Client: My target is a DUF2007 domain-containing protein from Bacteroidota: MNADLVHVYSAGKTYLAELIRQMLADHEIPSFIVNKQDSVYMFGDIELFVHRDHVIRAKKLIREFEEH

My starting design is a 93-residue minibinder: SPYKDIAMLFRYLILLKKKGKIKTIKRLIALFKEEAKEEPGLSEEEKELFIKGLKKILSVEAGALDELEKALEEAVQGTPQATINVAKKVLAQ

Backbone model:
Amino acid sequence: MNADLVHVYSAGKTYLAELIRQMLADHEIPSFIVNKQDSVYMFGDIELFVHRDHVIRAKKLIREFEEH
Amino acid sequence: SPYKDIAMLFRYLILLKKKGKIKTIKRLIALFKEEAKEEPGLSEEEKELFIKGLKKILSVEAGALDELEKALEEAVQGTPQATINVAKKVLAQ
């Protein structure tokens, strides 16, 4: 279990998750997508995780991106 | 709302075009095209309009990108009409 990875974003569409991942990469924040839509569970969110050292900045960037 | 998400996609693709990240733009368009097939909140006409608009960004001249980015900031409200207007303004370039 990787306890250093923290959830920062949920998307219902793959293109949104990839868009946010690319935006974070542009700011030198690596992120990782977990696509729950491929599981047997019916709740198909796509989840984005970053290292805990980046959580505050990643969440700030995502919030600013969605507001503007 | 799909309209807010699509408006964000237009804005970000313009930024990527200014950075010369053409492969990333093409990948995002392909993902959108596939997922738009099953979007019940969009008419077939709207799907076609948005796909054409997104693809148009690949050919927009560098001199027009700054003007387009400025106009898109004014139109990013996430309403259906504002998002449709974004696509139309891109296509008019």
């Amino acid at each position: 279990m990787n306890a250093d990875l923290v959830h920062v974003y949920s998307a219902g569409k793959t293109y949104l998750a990839e868009l946010i991942r690319q935006m974070l990469a542009d700011h030198e924040i690596p992120s990782f997508i977990v696509n729950k839509q491929d599981s047997v569970y019916m709740f198909g969110d796509i989840e984005l995780f970053v290292h805990r050292d980046h959580v505050i900045r990643a969440k700030k960037l995502i919030r600013e991106f969605e507001e503007h | 709302s799909p309209y807010k998400d699509i408006a964000m996609l237009f804005r970000y693709l313009i930024l990527l075009k200014k950075k010369g990240k053409i492969k990333t733009i093409k990948r995002l368009i392909a993902l959108f095209k596939e997922e738009a097939k099953e979007e019940p909140g969009l008419s077939e006409e709207e799907k076609e309009l948005f796909i054409k608009g997104l693809k148009k960004i690949l050919s927009v001249e560098a001199g027009a990108l700054d003007e387009l980015e400025k106009a898109l900031e004014e139109a990013v409200q996430g309403t259906p009409q504002a998002t449709i207007n974004v696509a139309k303004k891109v296509l008019a370039q």

Where do they meet?

Consultant: The binder's first two helices cover a helical patch of the target that includes Tyr15, Leu19, Met23 and Phe65, bordered by the charged Lys13, Glu18 and Asp26. Every structure and outcome here is computed, with no lab measurement behind it.

Client: With arginine in place of the binder's Lys19, how does binding compare with the start?

Consultant: It is predicted to be comparable. Either positive side chain forms a salt bridge from the first helix to target Asp26. The start remains the baseline, meaning the best design so far, to which each change is made.

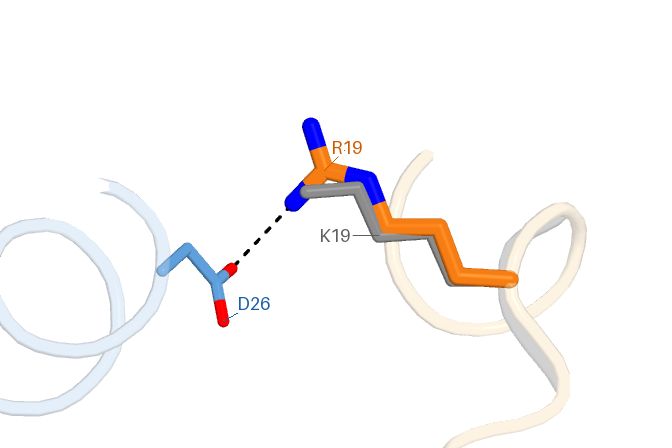
Arginine (orange) in place of binder Lys19 (gray), with target Asp26 (blue). These views use one predicted model apiece and draw its polar contacts as dashes; the description keeps to bonds found in a majority of the models.

Client: Is a design with leucine in place of Lys4, tyrosine in place of Arg11 and tryptophan in place of Tyr12 a weaker or stronger partner?

Consultant: Weaker, by prediction. Binder Arg11 hydrogen-bonds to the target backbone at Phe65 and His68, and binder Tyr12 to target Asp26 and the backbone at Gln22 and Met23. Their replacements keep only some packing, and position 4 loses a glancing contact. The missing hydrogen bonds may be responsible, though no change is isolated.

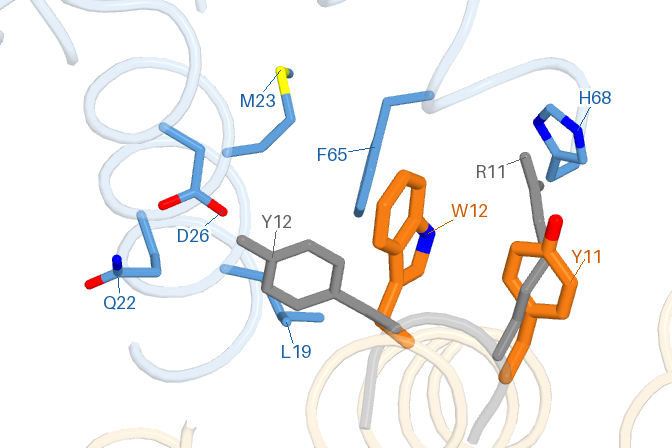
Tryptophan in place of Tyr12 and tyrosine in place of Arg11, with target Leu19, Asp26, Phe65 and His68.

Client: Would aspartate in place of Glu35 make the binder better?

Consultant: Probably, yes, according to the prediction, and this becomes the baseline. Both acids sit on the second helix, lie against target Lys13, Thr14 and Tyr15, and hydrogen-bond to the backbone of the latter two. The shorter one may fit there more easily, even though a further hydrogen bond to target Thr14 disappears, as does binder Lys21's salt bridge to target Asp26.

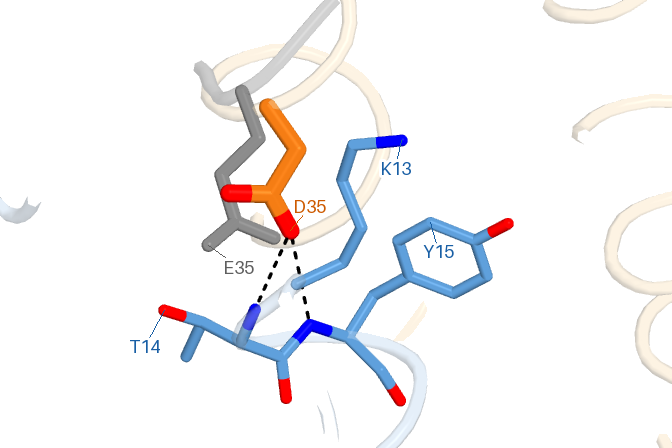
Aspartate in place of Glu35, with target Lys13, Thr14 and Tyr15.

Client: Is the binder worse with isoleucine in place of Thr24?

Consultant: No, it is expected to bind about the same, so threonine stays. Both rest against target Gln22, suggesting that the hydroxyl matters little.

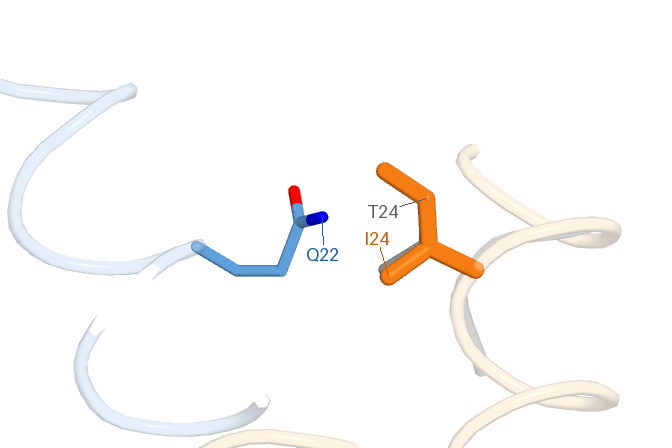
Isoleucine in place of Thr24, with target Gln22.

Client: What does glutamine in place of Lys4 do to binding strength?

Consultant: Predicted strength is unaffected, and the baseline stands. A hydrogen bond to the backbone of target Glu66 goes, while binder Lys21 regains its bridge to target Asp26. The lost bond may be minor, or compensated.

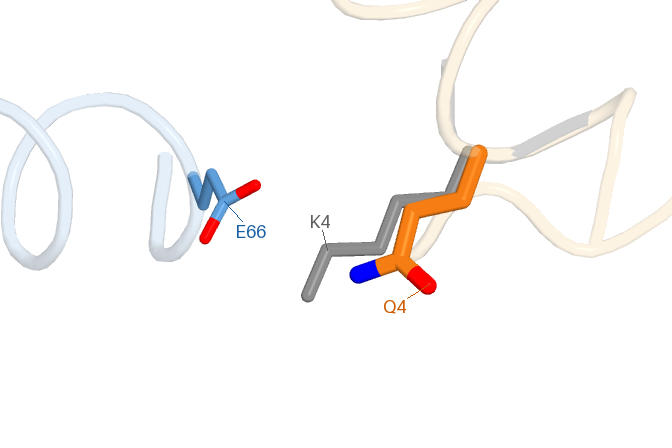
Glutamine in place of Lys4, with target Glu66.

Client: With methionine in place of Leu28, how does the design compare with the baseline?

Consultant: It is predicted to bind worse. Both side chains reach from the second helix to target Glu18 and Leu19, and the binder's Lys21 bridge returns, so the contacts don't explain it. Flexible methionine may cost more to hold still than branched leucine.

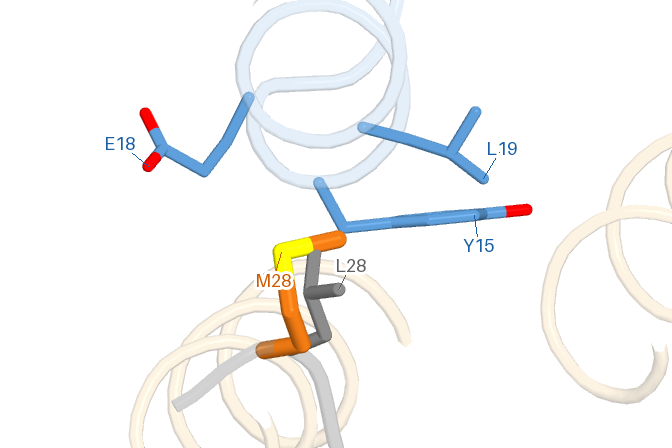
Methionine in place of Leu28, with target Tyr15, Glu18 and Leu19.

Client: Does alanine in place of Leu72 make a weaker or stronger partner?

Consultant: Stronger, it appears from the prediction, and the change is kept. Neither residue has a lasting contact with the target, but further along the fourth helix, binder Gln77 now lies against target Glu67 and hydrogen-bonds to the backbone there and at Glu66. The smaller side chain may let that helix settle closer.

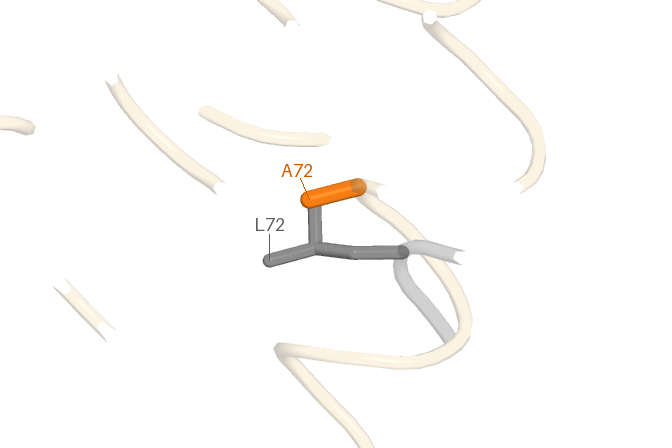
Alanine in place of Leu72, with no target residue near enough to draw.

Client: On this baseline, would arginine in place of Lys19 make the binder better?

Consultant: Probably not; modelled binding looks unchanged, so lysine stays. Arginine bridges to target Asp26, which lysine now only grazes, but binder Val76 loses touch with target His68. The two effects may cancel.

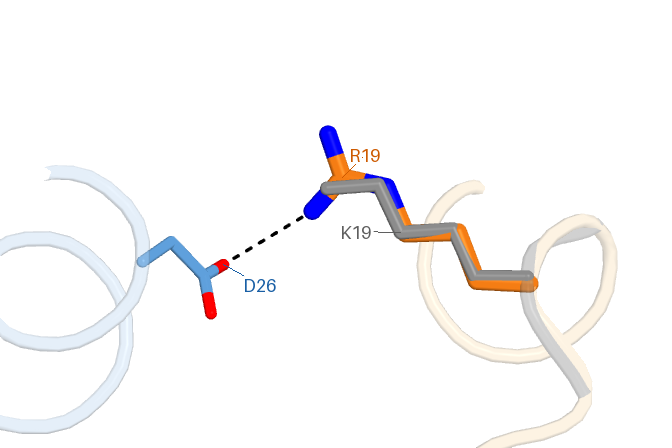
Arginine in place of Lys19, with target Asp26.

Client: Is the binder worse with leucine in place of Arg27, glutamate in place of Leu31 and leucine in place of Glu38?

Consultant: Yes, it is predicted to bind worse. Position 27 trades its salt bridge with target Glu18 for simple packing. Position 31 keeps target Tyr15 but loses Thr14 and Glu18, and loop position 38 swaps a backbone hydrogen bond with target Lys13 for contact with target Met42. Removing a positive charge and adding a negative one near Glu18 plausibly hurts, though the changes can't be separated.

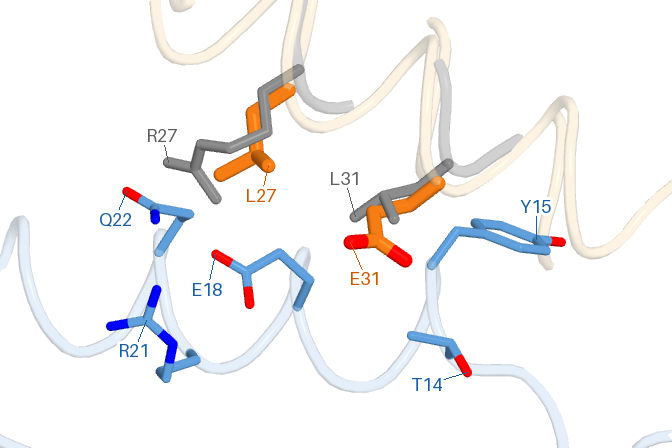
Glutamate in place of Leu31 and leucine in place of Arg27, with target Thr14, Tyr15, Glu18 and Arg21.

Client: What is the impact of valine in place of Tyr12?

Consultant: Computed binding strength falls sharply. Valine still touches target Leu19 and Phe65, but it is too short to reach Gln22 and Met23 and has no hydroxyl for Asp26. Binder Met8 and Arg11 also lose contacts with target Glu66 and Phe65, respectively, so tyrosine seems to anchor this stretch of the first helix.

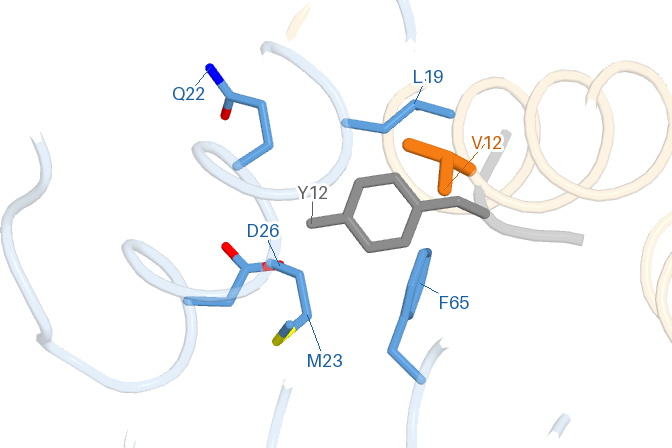
Valine in place of Tyr12, with target Leu19, Gln22, Met23, Asp26 and Phe65.

Client: With glutamate in place of Asp35, how does binding compare?

Consultant: It is predicted to be worse, so aspartate stays. Glutamate restores the extra hydrogen bond to target Thr14, and binder Asp5 shifts from target Leu16 to Tyr15. The comparison favors the shorter acid in both directions, suggesting that fit outweighs an added bond.

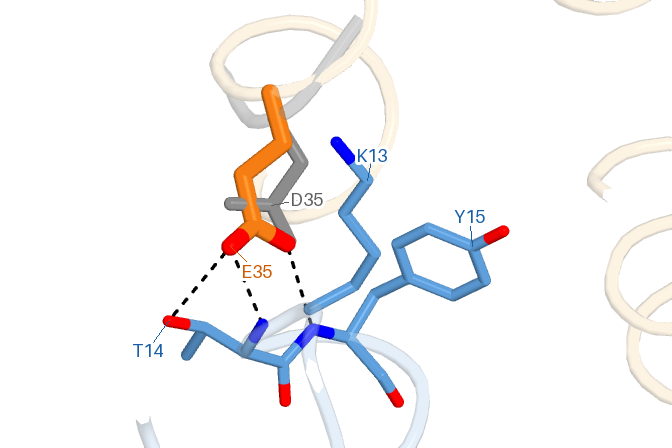
Glutamate in place of Asp35, with target Lys13, Thr14 and Tyr15.

Client: Is the binder weaker or stronger with leucine in place of Met8, leucine in place of Phe32 and lysine in place of Val76?

Consultant: Far weaker, as modelled. Each keeps its target partners: Phe65 and Glu66 for position 8, Tyr15 for 32, His68 for 76. However, binder Arg11 stops resting on target Phe65, binder Gln77 loses its bond to target Glu66, and binder Asp5 shifts again. The new shapes may unsettle their neighbours, but no single change can be blamed.

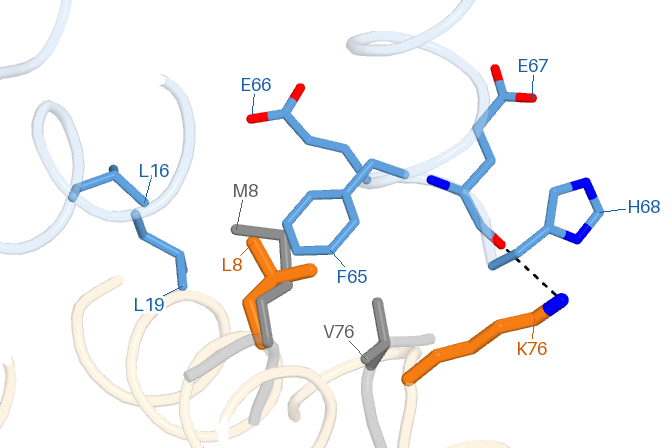
Leucine in place of Met8 and lysine in place of Val76, with target Phe65, Glu66 and His68.

Client: Would asparagine in place of Ala30, glutamate in place of Gly41 and glutamine in place of Ala64 improve it?

Consultant: Probably not; the prediction looks unchanged, and the baseline holds. None of these positions steadily engages the target before or after, which may explain their tolerance.

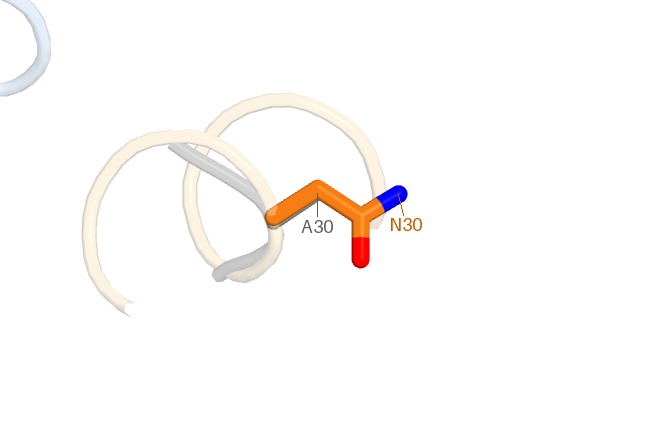
Asparagine in place of Ala30, with no target residue near enough to draw.

Client: Is it worse with arginine in place of Leu15, arginine in place of Lys19 and methionine in place of Gln77?

Consultant: No, it is predicted to bind better, and all three join the baseline. Binder Arg15 brushes target His68, binder Arg19 bridges to target Asp26, and binder Met77 lies against target Glu67 without glutamine's hydrogen bonds. Arg19 alone makes little difference on earlier baselines, so the gain probably involves the other changes or the combination.

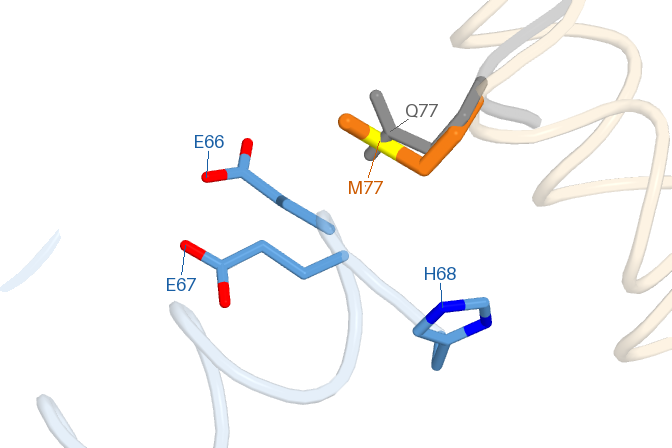
Methionine in place of Gln77, with target Glu66, Glu67 and His68.

Client: How do alanine in place of Arg11, aspartate in place of Leu31 and alanine in place of Glu39 affect binding strength?

Consultant: Predicted strength drops greatly. The binder can't be placed reliably, so its new contacts are unknown. In the baseline, Arg11 holds target Phe65 and His68, Leu31 covers target Thr14, Tyr15 and Glu18, and Glu39 pairs with target Lys13. Disturbing all three areas may remove too much support.

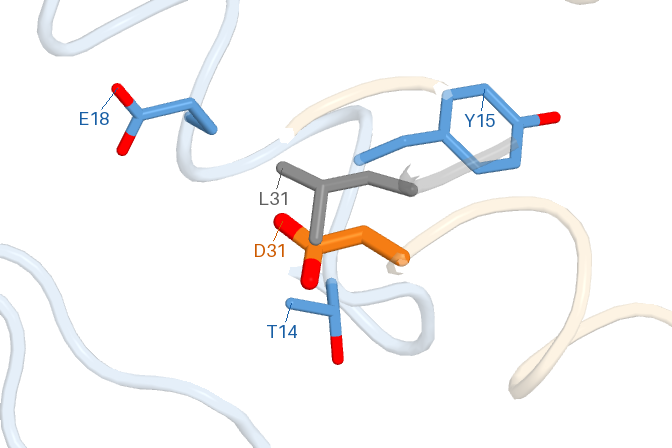
Aspartate in place of Leu31, with target Thr14, Tyr15 and Glu18.

Client: Do glutamine in place of Arg11, asparagine in place of Arg19 and leucine in place of Thr24 give a weaker or stronger partner?

Consultant: Much weaker, by prediction. Position 11 lets go of target Phe65 and His68, and position 19 of target Asp26, while position 24 still meets target Gln22. Binder Lys4 and Met8 shift their packing from target Glu66 to His68. Losing both arginines beside an acidic surface is a plausible cause, though neither is isolated.

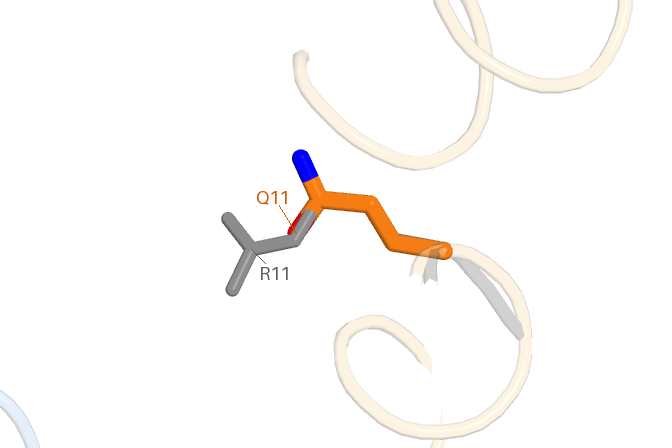
Glutamine in place of Arg11, with the old binder laid onto the new pose and no target residue near enough to draw.

Client: Would lysine in place of Arg27 make the binder better?

Consultant: Probably not; computed binding looks unchanged, so arginine stays. Lysine keeps the salt bridge to target Glu18 and also sits near the like charge of target Arg21. Either positive residue seems to serve.

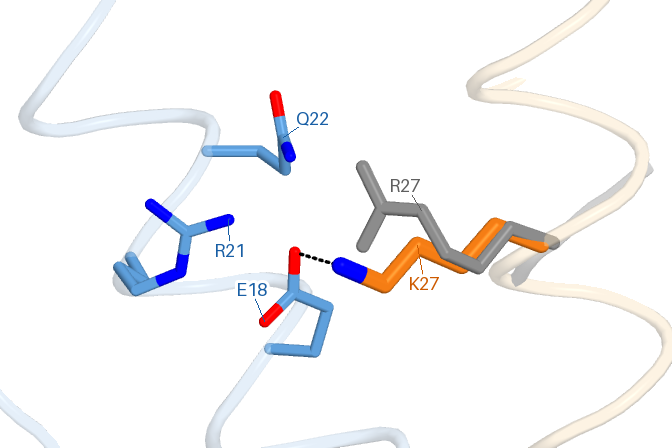
Lysine in place of Arg27, with target Glu18, Arg21 and Gln22.

Client: Is the binder worse with tyrosine in place of Phe32?

Consultant: No, it is expected to bind about the same, and phenylalanine stays. Either ring leans on target Tyr15, and the hydroxyl finds no new partner on the target.

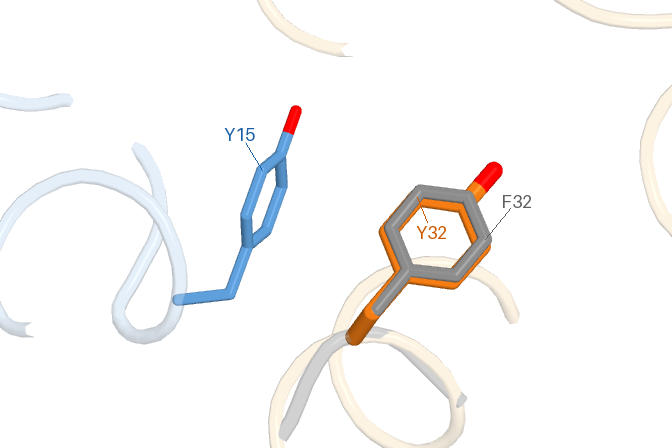
Tyrosine in place of Phe32, with target Tyr15.

Client: What is the impact of tryptophan in place of Tyr3, lysine in place of Arg27 and aspartate in place of Leu68?

Consultant: Predicted binding strength is unaffected, so the baseline stands. Lysine again pairs with target Glu18, and the other two positions have no steady hold on the target in either form.

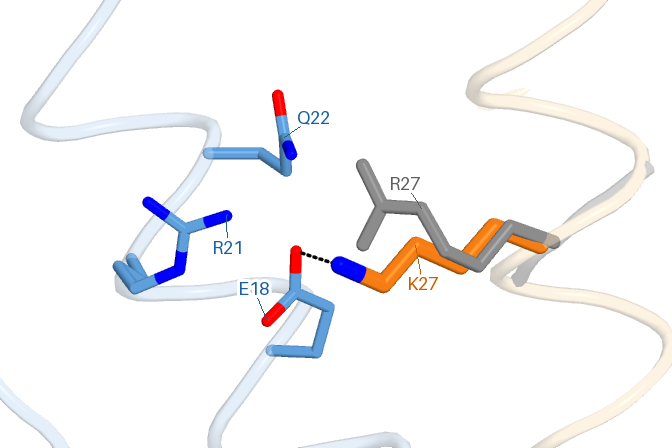
Lysine in place of Arg27, with target Glu18, Arg21 and Gln22.

Client: Which design is best overall?

Consultant: The one with arginine in place of both Leu15 and Lys19, aspartate in place of Glu35, alanine in place of Leu72 and methionine in place of Gln77. Its interface is confidently modelled, and it is predicted to bind far better than the start.

Its sequence is: SPYKDIAMLFRYLIRLKKRGKIKTIKRLIALFKEDAKEEPGLSEEEKELFIKGLKKILSVEAGALDELEKAAEEAVMGTPQATINVAKKVLAQ

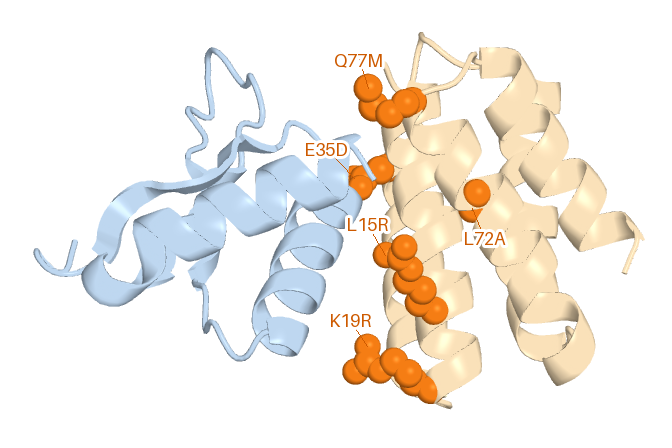
The final complex, with the target pale blue, the binder pale orange and side chains that differ from the start as orange spheres.

Client: What does this target want from a binder?

Consultant: On the binder's first helix, the predictions favor tyrosine at 12, whose ring covers target Leu19, Met23 and Phe65 while its hydroxyl reaches Asp26. They also favor keeping binder Met8 and Arg11 against the target's C-terminal end, though that evidence comes from grouped changes.

On the second helix, they favor leucine at 28, aspartate at 35 against the backbone of target Thr14 and Tyr15, and probably leucine at 31 and an aromatic ring at 32 beside that tyrosine. Around the edge, complementary charges seem to suit: lysine or arginine at 19 and 27 for target Asp26 and Glu18, and glutamate at 39 for target Lys13. Alanine at 72 appears to help indirectly.

The predictions argue against valine at 12, methionine at 28 and the longer acid at 35. Less certainly, they warn against putting an acid at 31 or stripping away the binder's charged contacts.